Target, a pyocin S6 family toxin immunity protein from Pseudomonas: MSKPNLPIPVEQPQNKEAISMFLWISGFLPGDNKDDSLKYELNVPREFERKVLDTLGWTDLENSPEGDWLLNTMQVQQIAKIVGESLPEDLDLFIGVTA

Starting design, a 91-residue minibinder: QQQQQQQQQLIRFYIRKLKQLIESGNGSEGQRNRSIQLTMLRLARESGIPVDDFRRLLQEEDPDVEDFEKNPDFNRFFRKAVALYKRRRAQ

Predicted structure:
């Protein structure tokens, strides 16, 4: 039988200098553009974090999907309302969890 | 020197994220390349580590990291992240 009963890893380090994660929005020129420089960025404030996660269908920062995900038009509009800022609609906007 | 230890923790975090993005089969190749580019940008911006030192840290953390250095798309994105890092330092 090849199904050993493995213990669940303990990952509760009690470290005051632990990395603080947050939601980060980044913007690039749309399409296959040779200018691939960052055109826009926004750190999502903590006070709006829960509402933005809800818009994405993500439970929390720790269990969020890895990577940076393209926001569709509805998500951009919803997030702009939540954070109280105009987001550029002429860019491809991505959101991801970073530190 | 506490700042140096925190910087090392951030570097390890981004290296782990980068490895996961490269090894993932999820999404289109273009989406993965964009996520890799953004992770390299964050790593260069936050680490404050010159390119050669960054490569050494990658190889020490995970020997398999050498494989993605041979990827033409990875090297292009890595060089762009380094360029952004150098521009930030010039201020």
């Amino acid at each position: 039988m090849s199904k050993p009963n493995l213990p669940i890893p303990v990952e509760q380090p009690q470290n005051k200098e632990a990395i603080s994660m947050f939601l980060w929005i980044s913007g690039f020129l749309p399409g296959d553009n040779k200018d691939d420089s960052l055109k826009y960025e926004l750190n999502v404030p903590r006070e709006f974090e829960r509402k933005v996660l809800d818009t994405l269908g993500w439970t929390d920062l720790e269990n969020s999907p890895e990577g940076d995900w393209l926001l569709n038009t509805m998500q951009v509009q919803q997030i702009a309302k939540i954070v109280g800022e105009s987001l550029p609609e002429d860019l491809d906007l991505f959101i991801g969890v970073t530190a | 020197q506490q700042q140096q230890q925190q910087q090392q923790q951030l570097i390890r975090f981004y290296i782990r994220k980068l490895k996961q993005l490269i090894e993932s089969g999820n999404g289109s190749e273009g989406q993965r390349n964009r996520s890799i580019q953004l992770t390299m940008l964050r790593l260069a911006r936050e680490s404050g580590i010159p390119v050669d030192d960054f490569r050494r840290l990658l190889q020490e953390e995970d020997p398999d990291v050498e494989d993605f250095e041979k990827n033409p798309d990875f090297n292009r994105f890595f060089r762009k992240a380094v360029a952004l890092y150098k521009r930030r330092r010039a201020q």

The site combined target strands, carrying Trp24, Phe28, Glu41, Phe94 and Thr98, with nearby loops, including Glu66 to Trp69 and the acidic Asp36. The binder met it mainly with helices 1 and 2, while helix 5 reached Asp36. Nothing was tested at the bench: the structures and all effects on binding came from computation.

Trial 1, Thr39→Arg, ranked far lower than the starting design. The binder's Thr39, in helix 2, had no regular contact with the target, and the variant could not be docked reliably. No lost contact at that position explained this, though a long, charged side chain may have been hard to accommodate.

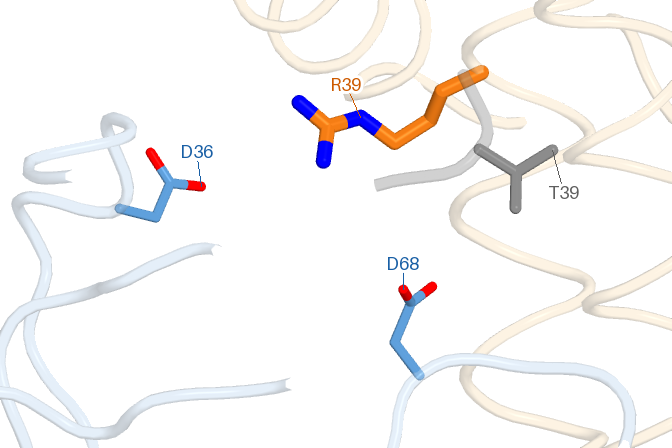
Thr39→Arg laid onto the earlier pose near target Asp36 and Asp68, with the old side chain gray, the new one orange and target residues blue. These views use one predicted model apiece and draw its polar contacts as dashes; the description keeps to bonds found in a majority of the models.

Trial 2 was Arg34→Phe, and predicted affinity was lower. Arg34, also in helix 2, had lain against the target's Phe28 and Phe94; with phenylalanine, the binding mode became uncertain. Arginine can rest its flat, positive tip on aromatic rings, and another ring apparently did not replace that.

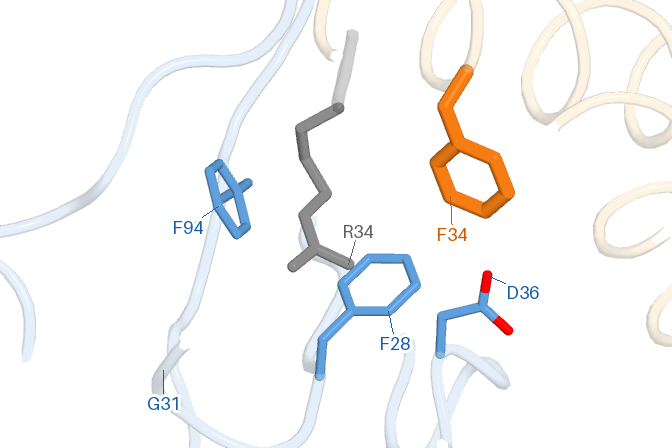
Arg34→Phe laid onto the earlier pose, with target Phe28, Gly31, Asp36 and Phe94.

In trial 3, Leu21→Phe had a negative predicted effect. Leu21 in helix 1 had only grazed the target's Glu66 and Gly67, and the variant found no dependable placement. A rigid ring may have been too bulky so close to that loop.

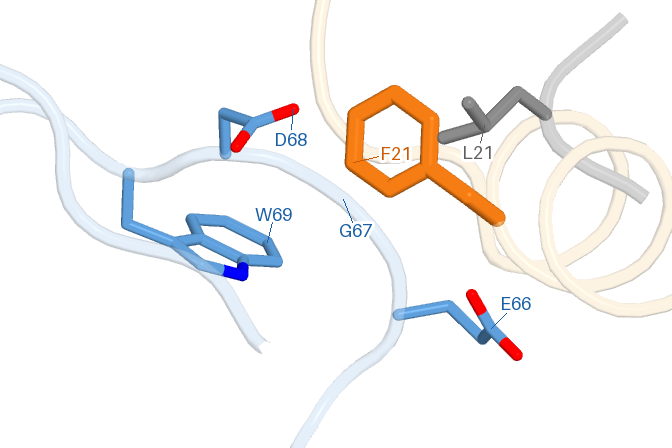
Leu21→Phe laid onto the earlier pose beside target Glu66 to Trp69.

Trial 4, Arg34→Met, was expected to hurt. The packing on the target's Phe28 and Phe94 gave way to an unresolved pose. Methionine is long and flexible but uncharged, so a greasy chain alone did not seem to be enough.

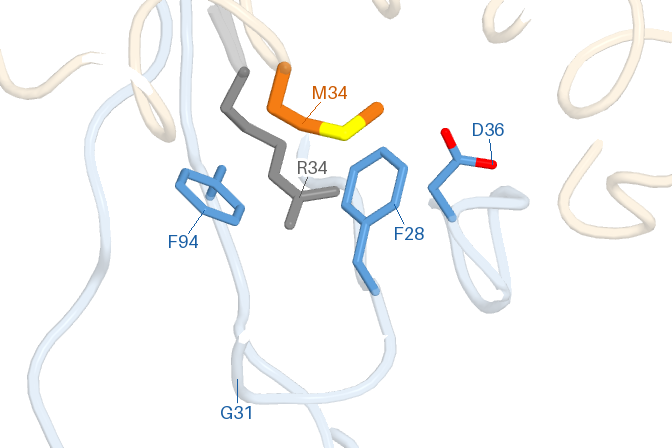
Arg34→Met laid onto the earlier pose, with target Phe28, Gly31, Asp36 and Phe94.

Trial 5 paired Arg34→Lys/Ser35→Trp and ranked lower, with no clear docked arrangement. Lysine kept the charge at 34 but lacked arginine's flat tip. Ser35 had sat against the target's Gly67 and hydrogen-bonded to the backbone of Asp68, a close fit that tryptophan would probably disrupt. Either edit could have been responsible.

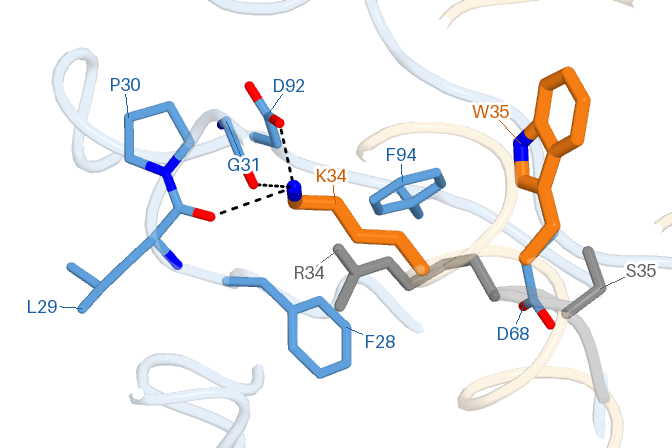
Arg34→Lys/Ser35→Trp, with target residues including Phe28, Asp68 and Phe94.

With Leu21→Ile/Asp67→Arg in trial 6, predicted affinity was much higher, and this became the working design. Where leucine had just brushed the target's Glu66 and Gly67, Ile21 packed against both, perhaps because its branch lies closer to the backbone. The binder's position 67, in helix 4, had no lasting target contact before or after. Reversing its charge might have suited this acidic site from a distance, or affected the binder's own fold, so the gain belonged to the pair.

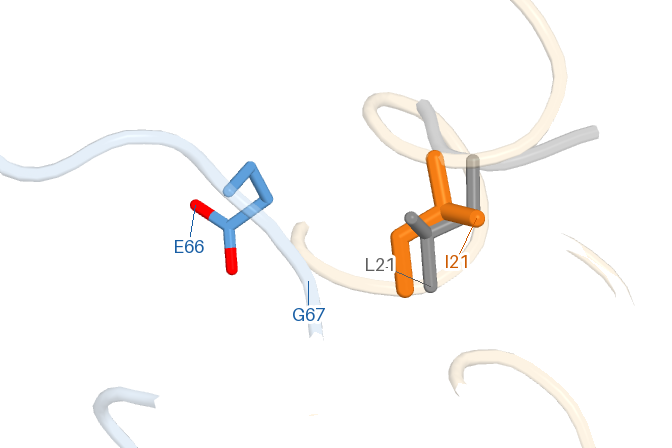
Leu21→Ile beside target Glu66 and Gly67.

Trial 7 put Thr39→Arg into the new working design, and the predicted effect was strongly negative. The formerly idle position now touched the target's Gly67, hydrogen-bonded to the backbones of Gly67 and Val97, and formed a salt bridge with Asp68. The binder also gained a hydrogen bond from Tyr14 to Thr98 and a salt bridge from Lys80 to Asp36. But its Lys17 lost a hydrogen bond to the Val97 backbone, and its Arg42 stopped packing on Thr98. The arginine seemed to crowd existing partners, and its new contacts did not make a better design.

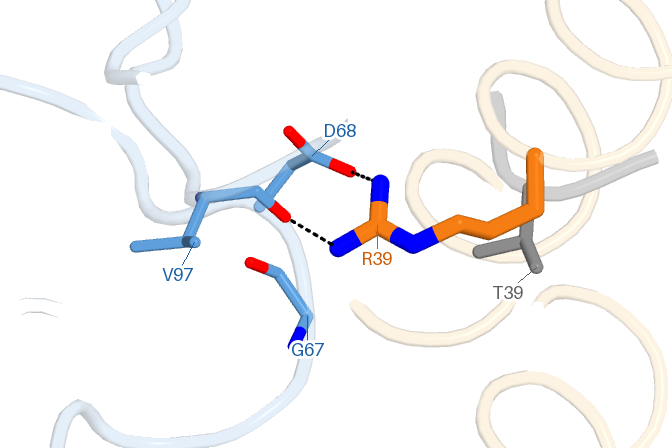
Thr39→Arg with target Gly67, Asp68 and Val97.

Trial 8, Ser24→Asn, left the ranking essentially unchanged and was not kept. Neither small polar residue engaged the target from this binder loop. The salt bridge from binder Lys80 to target Asp36 appeared here too, without evident benefit.

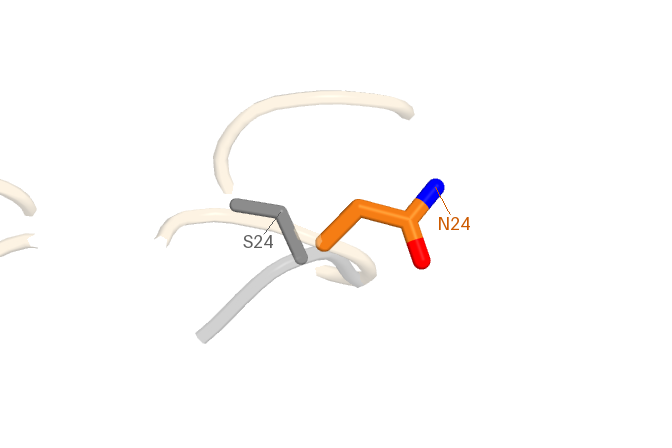
Ser24→Asn, with no target residue close enough to be drawn.

Arg34→Met, applied to the working design in trial 9, ranked far lower. Again, removing the arginine that lay on the target's Phe28 and Phe94 left no credible pose. The edits from trial 6 had not made it dispensable.

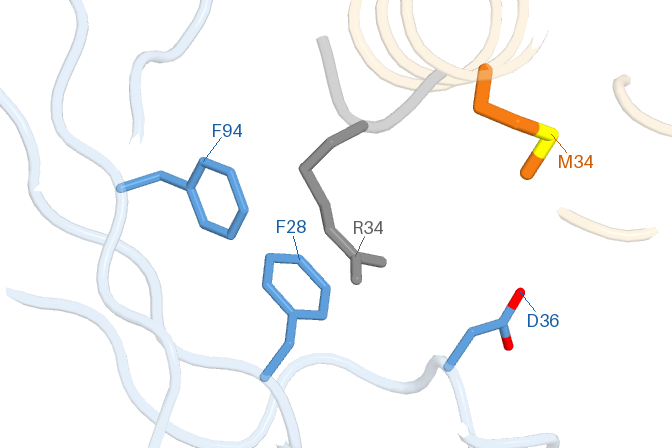
Arg34→Met laid onto the earlier pose, with target Phe28, Asp36 and Phe94.

For trial 10, Gln5→Arg/Lys17→Gln, predicted affinity was much lower, and the binder's placement was unsettled. Both positions lay in helix 1. Gln5 had no consistent target contact, whereas Lys17 had packed and formed a salt bridge with the target's Glu66 and hydrogen-bonded to the Val97 backbone. Shorter, neutral glutamine cannot form that bridge, which made it the likelier cause, though the pair did not prove it.

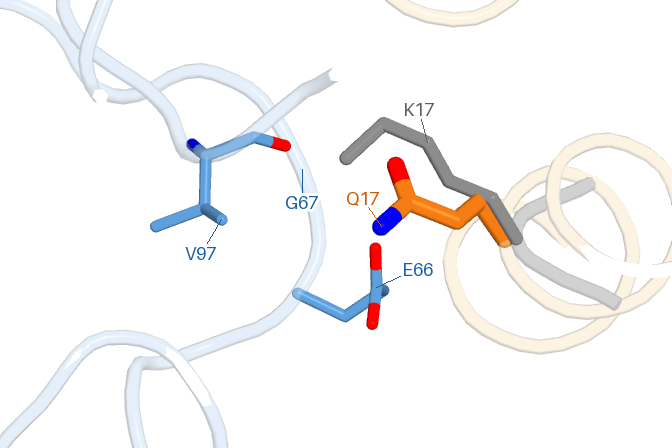
Lys17→Gln laid onto the earlier pose, with target Glu66, Gly67 and Val97.

Trial 11, Arg42→Val, was expected to hurt badly. From helix 2, Arg42 had packed on the target's Trp24 and Thr98 and hydrogen-bonded to Thr98 and the backbone of Ala99. The variant had no trustworthy pose, plausibly because valine has neither the reach nor the hydrogen-bond donors for that job.

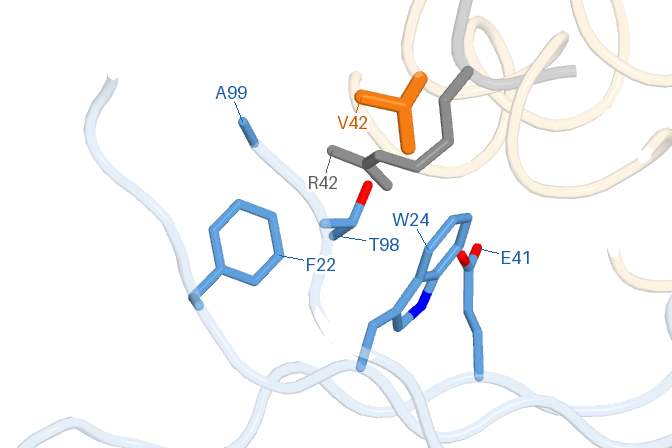
Arg42→Val with target Phe22, Trp24, Glu41, Thr98 and Ala99.

Trial 12, Gln5→Arg/Gln20→Gly, ranked about level with the working design and was set aside. The previously unengaged position 5 made a salt bridge with the target's Glu17, while position 20, also in helix 1, went from packing on Glu66 to hardly reaching it. The pose shifted, and binder Lys80 paired with target Asp36. Gains and losses may have cancelled. Arg5 was at least tolerable here, adding to the suspicion on Lys17→Gln in trial 10.

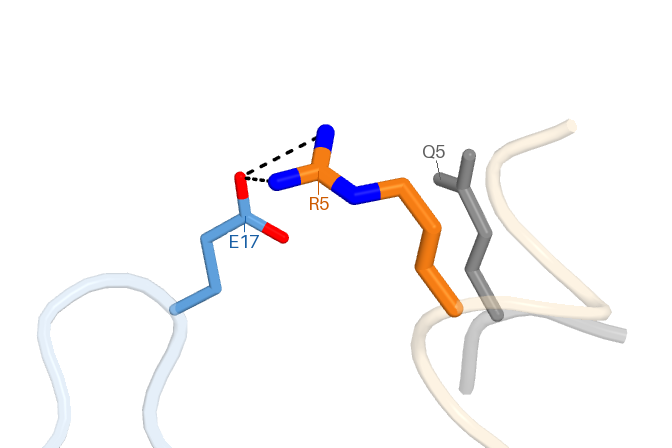
Gln5→Arg near target Glu17, with the old binder laid onto the new pose.

In trial 13, Leu38→Phe had a large negative predicted effect. The binder's Leu38, in helix 2, had nestled among the target's Trp24, Ser26, Phe28 and Asp68, and no convincing complex emerged with phenylalanine. Aromatic neighbors might seem to invite a ring, but this space was probably already filled by leucine.

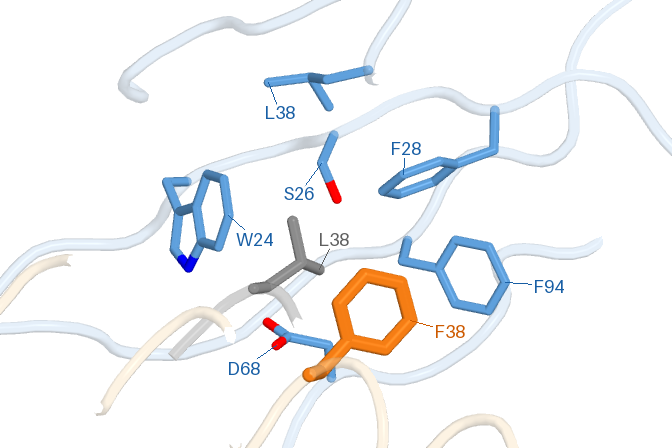
Leu38→Phe among target Trp24, Ser26, Phe28, Leu38, Asp68 and Phe94.

Trial 14, Gly27→Leu, ranked higher and was carried into the working design. In the binder loop before helix 2, glycine had scarcely met the target's Trp69, whereas leucine packed against it. Covering that broad ring with a nonpolar side chain was the likely benefit. It came despite the loss of the salt bridge between binder Lys17 and target Glu66.

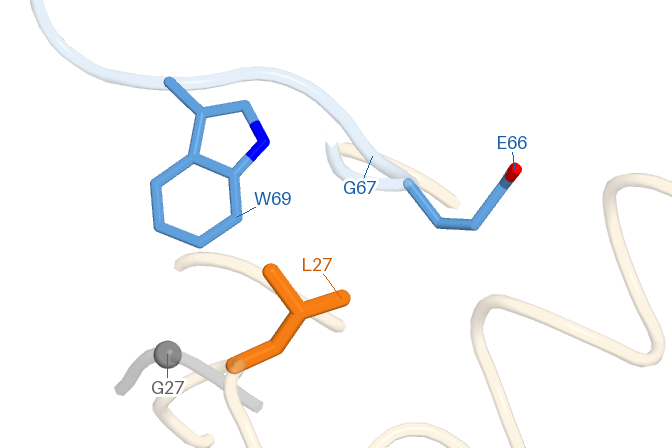
Gly27→Leu with target Glu66, Gly67 and Trp69.

Predicted affinity was far lower in trial 15, with Leu41→Glu/Arg42→Lys, and the docking was unreliable. In helix 2, Leu41 had packed on the target's Leu38. Arg42 had lain against Phe22, Trp24 and Thr98 while hydrogen-bonding to Thr98 and the Ala99 backbone. Glutamate put a charge at a nonpolar contact on an already acidic target, and lysine offered fewer hydrogen-bonding options than arginine. Both were plausible liabilities, and the trial could not separate them.

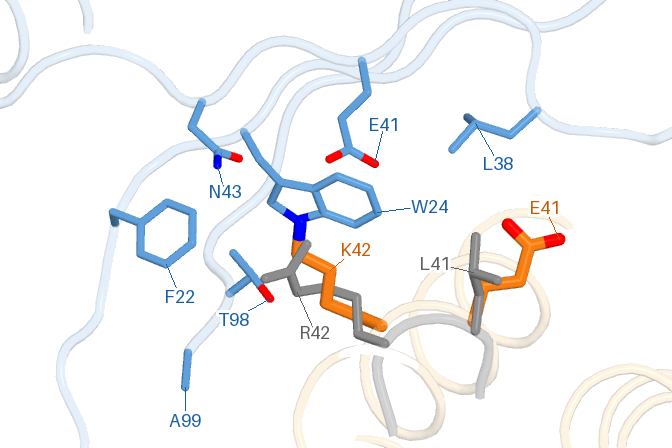
Leu41→Glu/Arg42→Lys, with target residues including Trp24, Leu38, Glu41 and Thr98.

Trial 16, Leu27→Phe/Glu46→Tyr, made no real predicted difference, so the working design stayed. Phe27 kept leucine's contact with the target's Trp69 and added Gly67. In helix 2, Glu46 had only skimmed Ala99, while Tyr46 hydrogen-bonded to the target's Glu41. Binder Leu10 also picked up packing on Ala99. Position 27 appeared to accept a ring, but the added contacts brought no net gain.

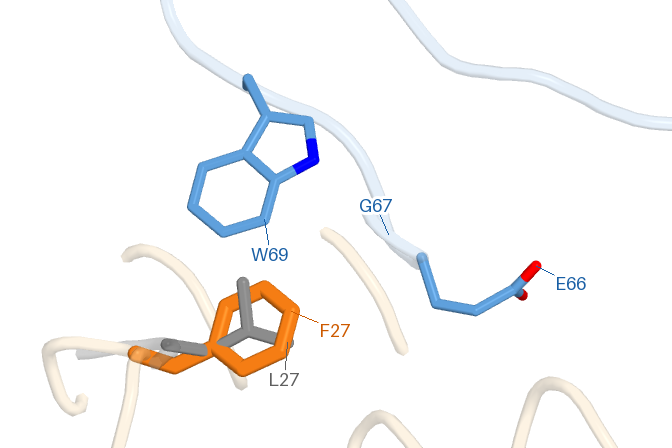
Leu27→Phe with target Glu66, Gly67 and Trp69.

Trial 17, Gly30→Ile, had a positive predicted effect and joined the working design. Gly30 in helix 2 had no stable target contact, and isoleucine made only a glancing one with Phe94. Elsewhere, binder Lys17 regained its salt bridge with Glu66 and Leu27 reached Gly67, while Leu41 came off the target's Leu38. So light a touch hardly explained the gain by itself. Replacing flexible glycine may have steadied the helix and helped seat its neighbors.

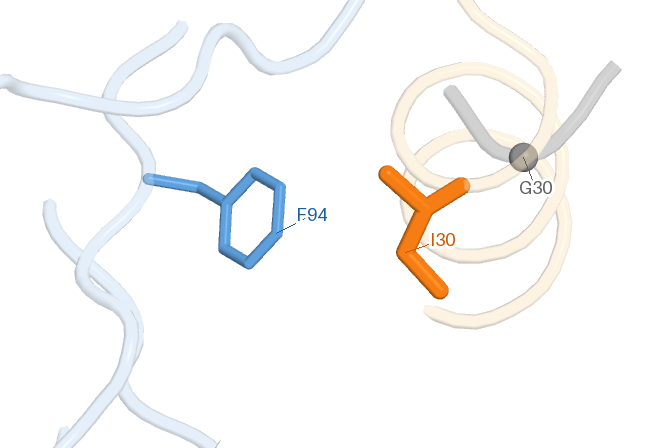
Gly30→Ile beside target Phe94.

Trial 18 combined Lys17→Gln/Glu46→Leu and ranked far lower. Gln17 kept the hydrogen bond to the target's Val97 backbone but lost the salt bridge with Glu66. Position 46 gave up its faint contact with Ala99, binder Gln9 left Glu17, and Leu27 left Gly67. Both variants containing Gln17 had now fared badly, which pointed to lysine, although neither isolated it. Since trial 14 had improved without the salt bridge, that bond alone was probably not the whole explanation.

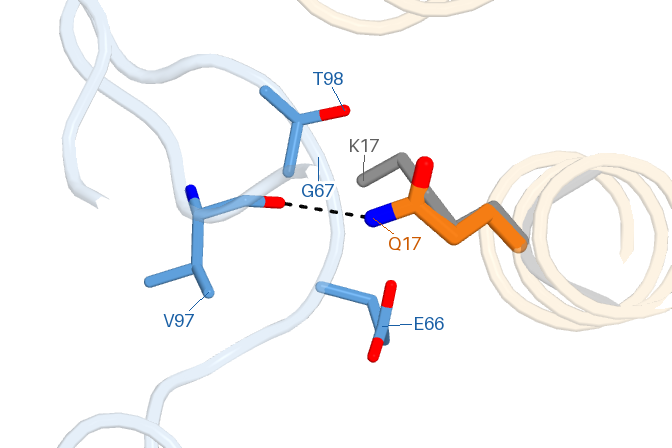
Lys17→Gln with target Glu66, Gly67, Val97 and Thr98.

The best design was the one from trial 17, carrying Leu21→Ile/Gly27→Leu/Gly30→Ile/Asp67→Arg. It ranked far higher than the start, and its interface was predicted with confidence.

Final design: QQQQQQQQQLIRFYIRKLKQIIESGNLSEIQRNRSIQLTMLRLARESGIPVDDFRRLLQEEDPDVERFEKNPDFNRFFRKAVALYKRRRAQ

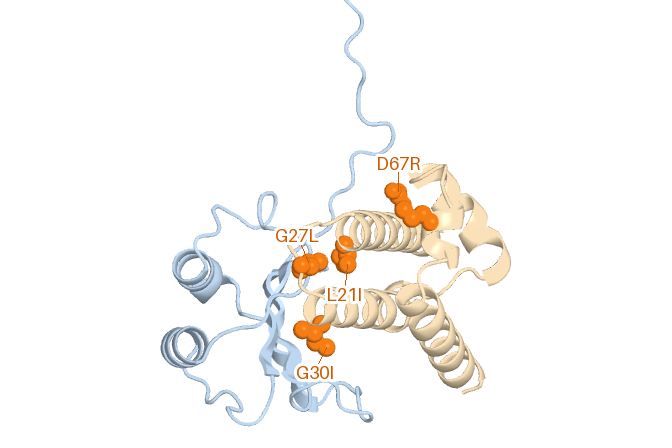
The whole final complex, with the target pale blue, the binder pale orange and the side chains that differ from the start as orange spheres.

For this target, the predictions favored keeping the core of binder helix 2: arginine at 34 against the target's Phe28 and Phe94, leucine at 38 among Trp24, Ser26 and Phe28, and arginine at 42 packing on Trp24 and bonding to Thr98 and Ala99. On evidence from paired edits, they also favored lysine at 17, between the target's Glu66 and Val97, and leaving Ser35 and Leu41 alone. In the final model, the binder's Leu10 and Phe13 covered the target's Ile19, while its Arg45 paired with Glu41 and its Arg76 and Lys80 with Asp36, though no edit tested these residues.

The predicted gains came mostly from nonpolar side chains around that core: leucine at 27 on the target's Trp69, isoleucine at 30 near Phe94, and isoleucine at 21 on Glu66 and Gly67, the last accompanied by arginine at binder position 67. The predictions argued against phenylalanine at 21 or 38, arginine at 39, and replacing Arg34 or Arg42 with a nonpolar residue. They gave no reason to pursue an extra salt bridge or hydrogen bond for its own sake, least of all one that displaced an existing contact.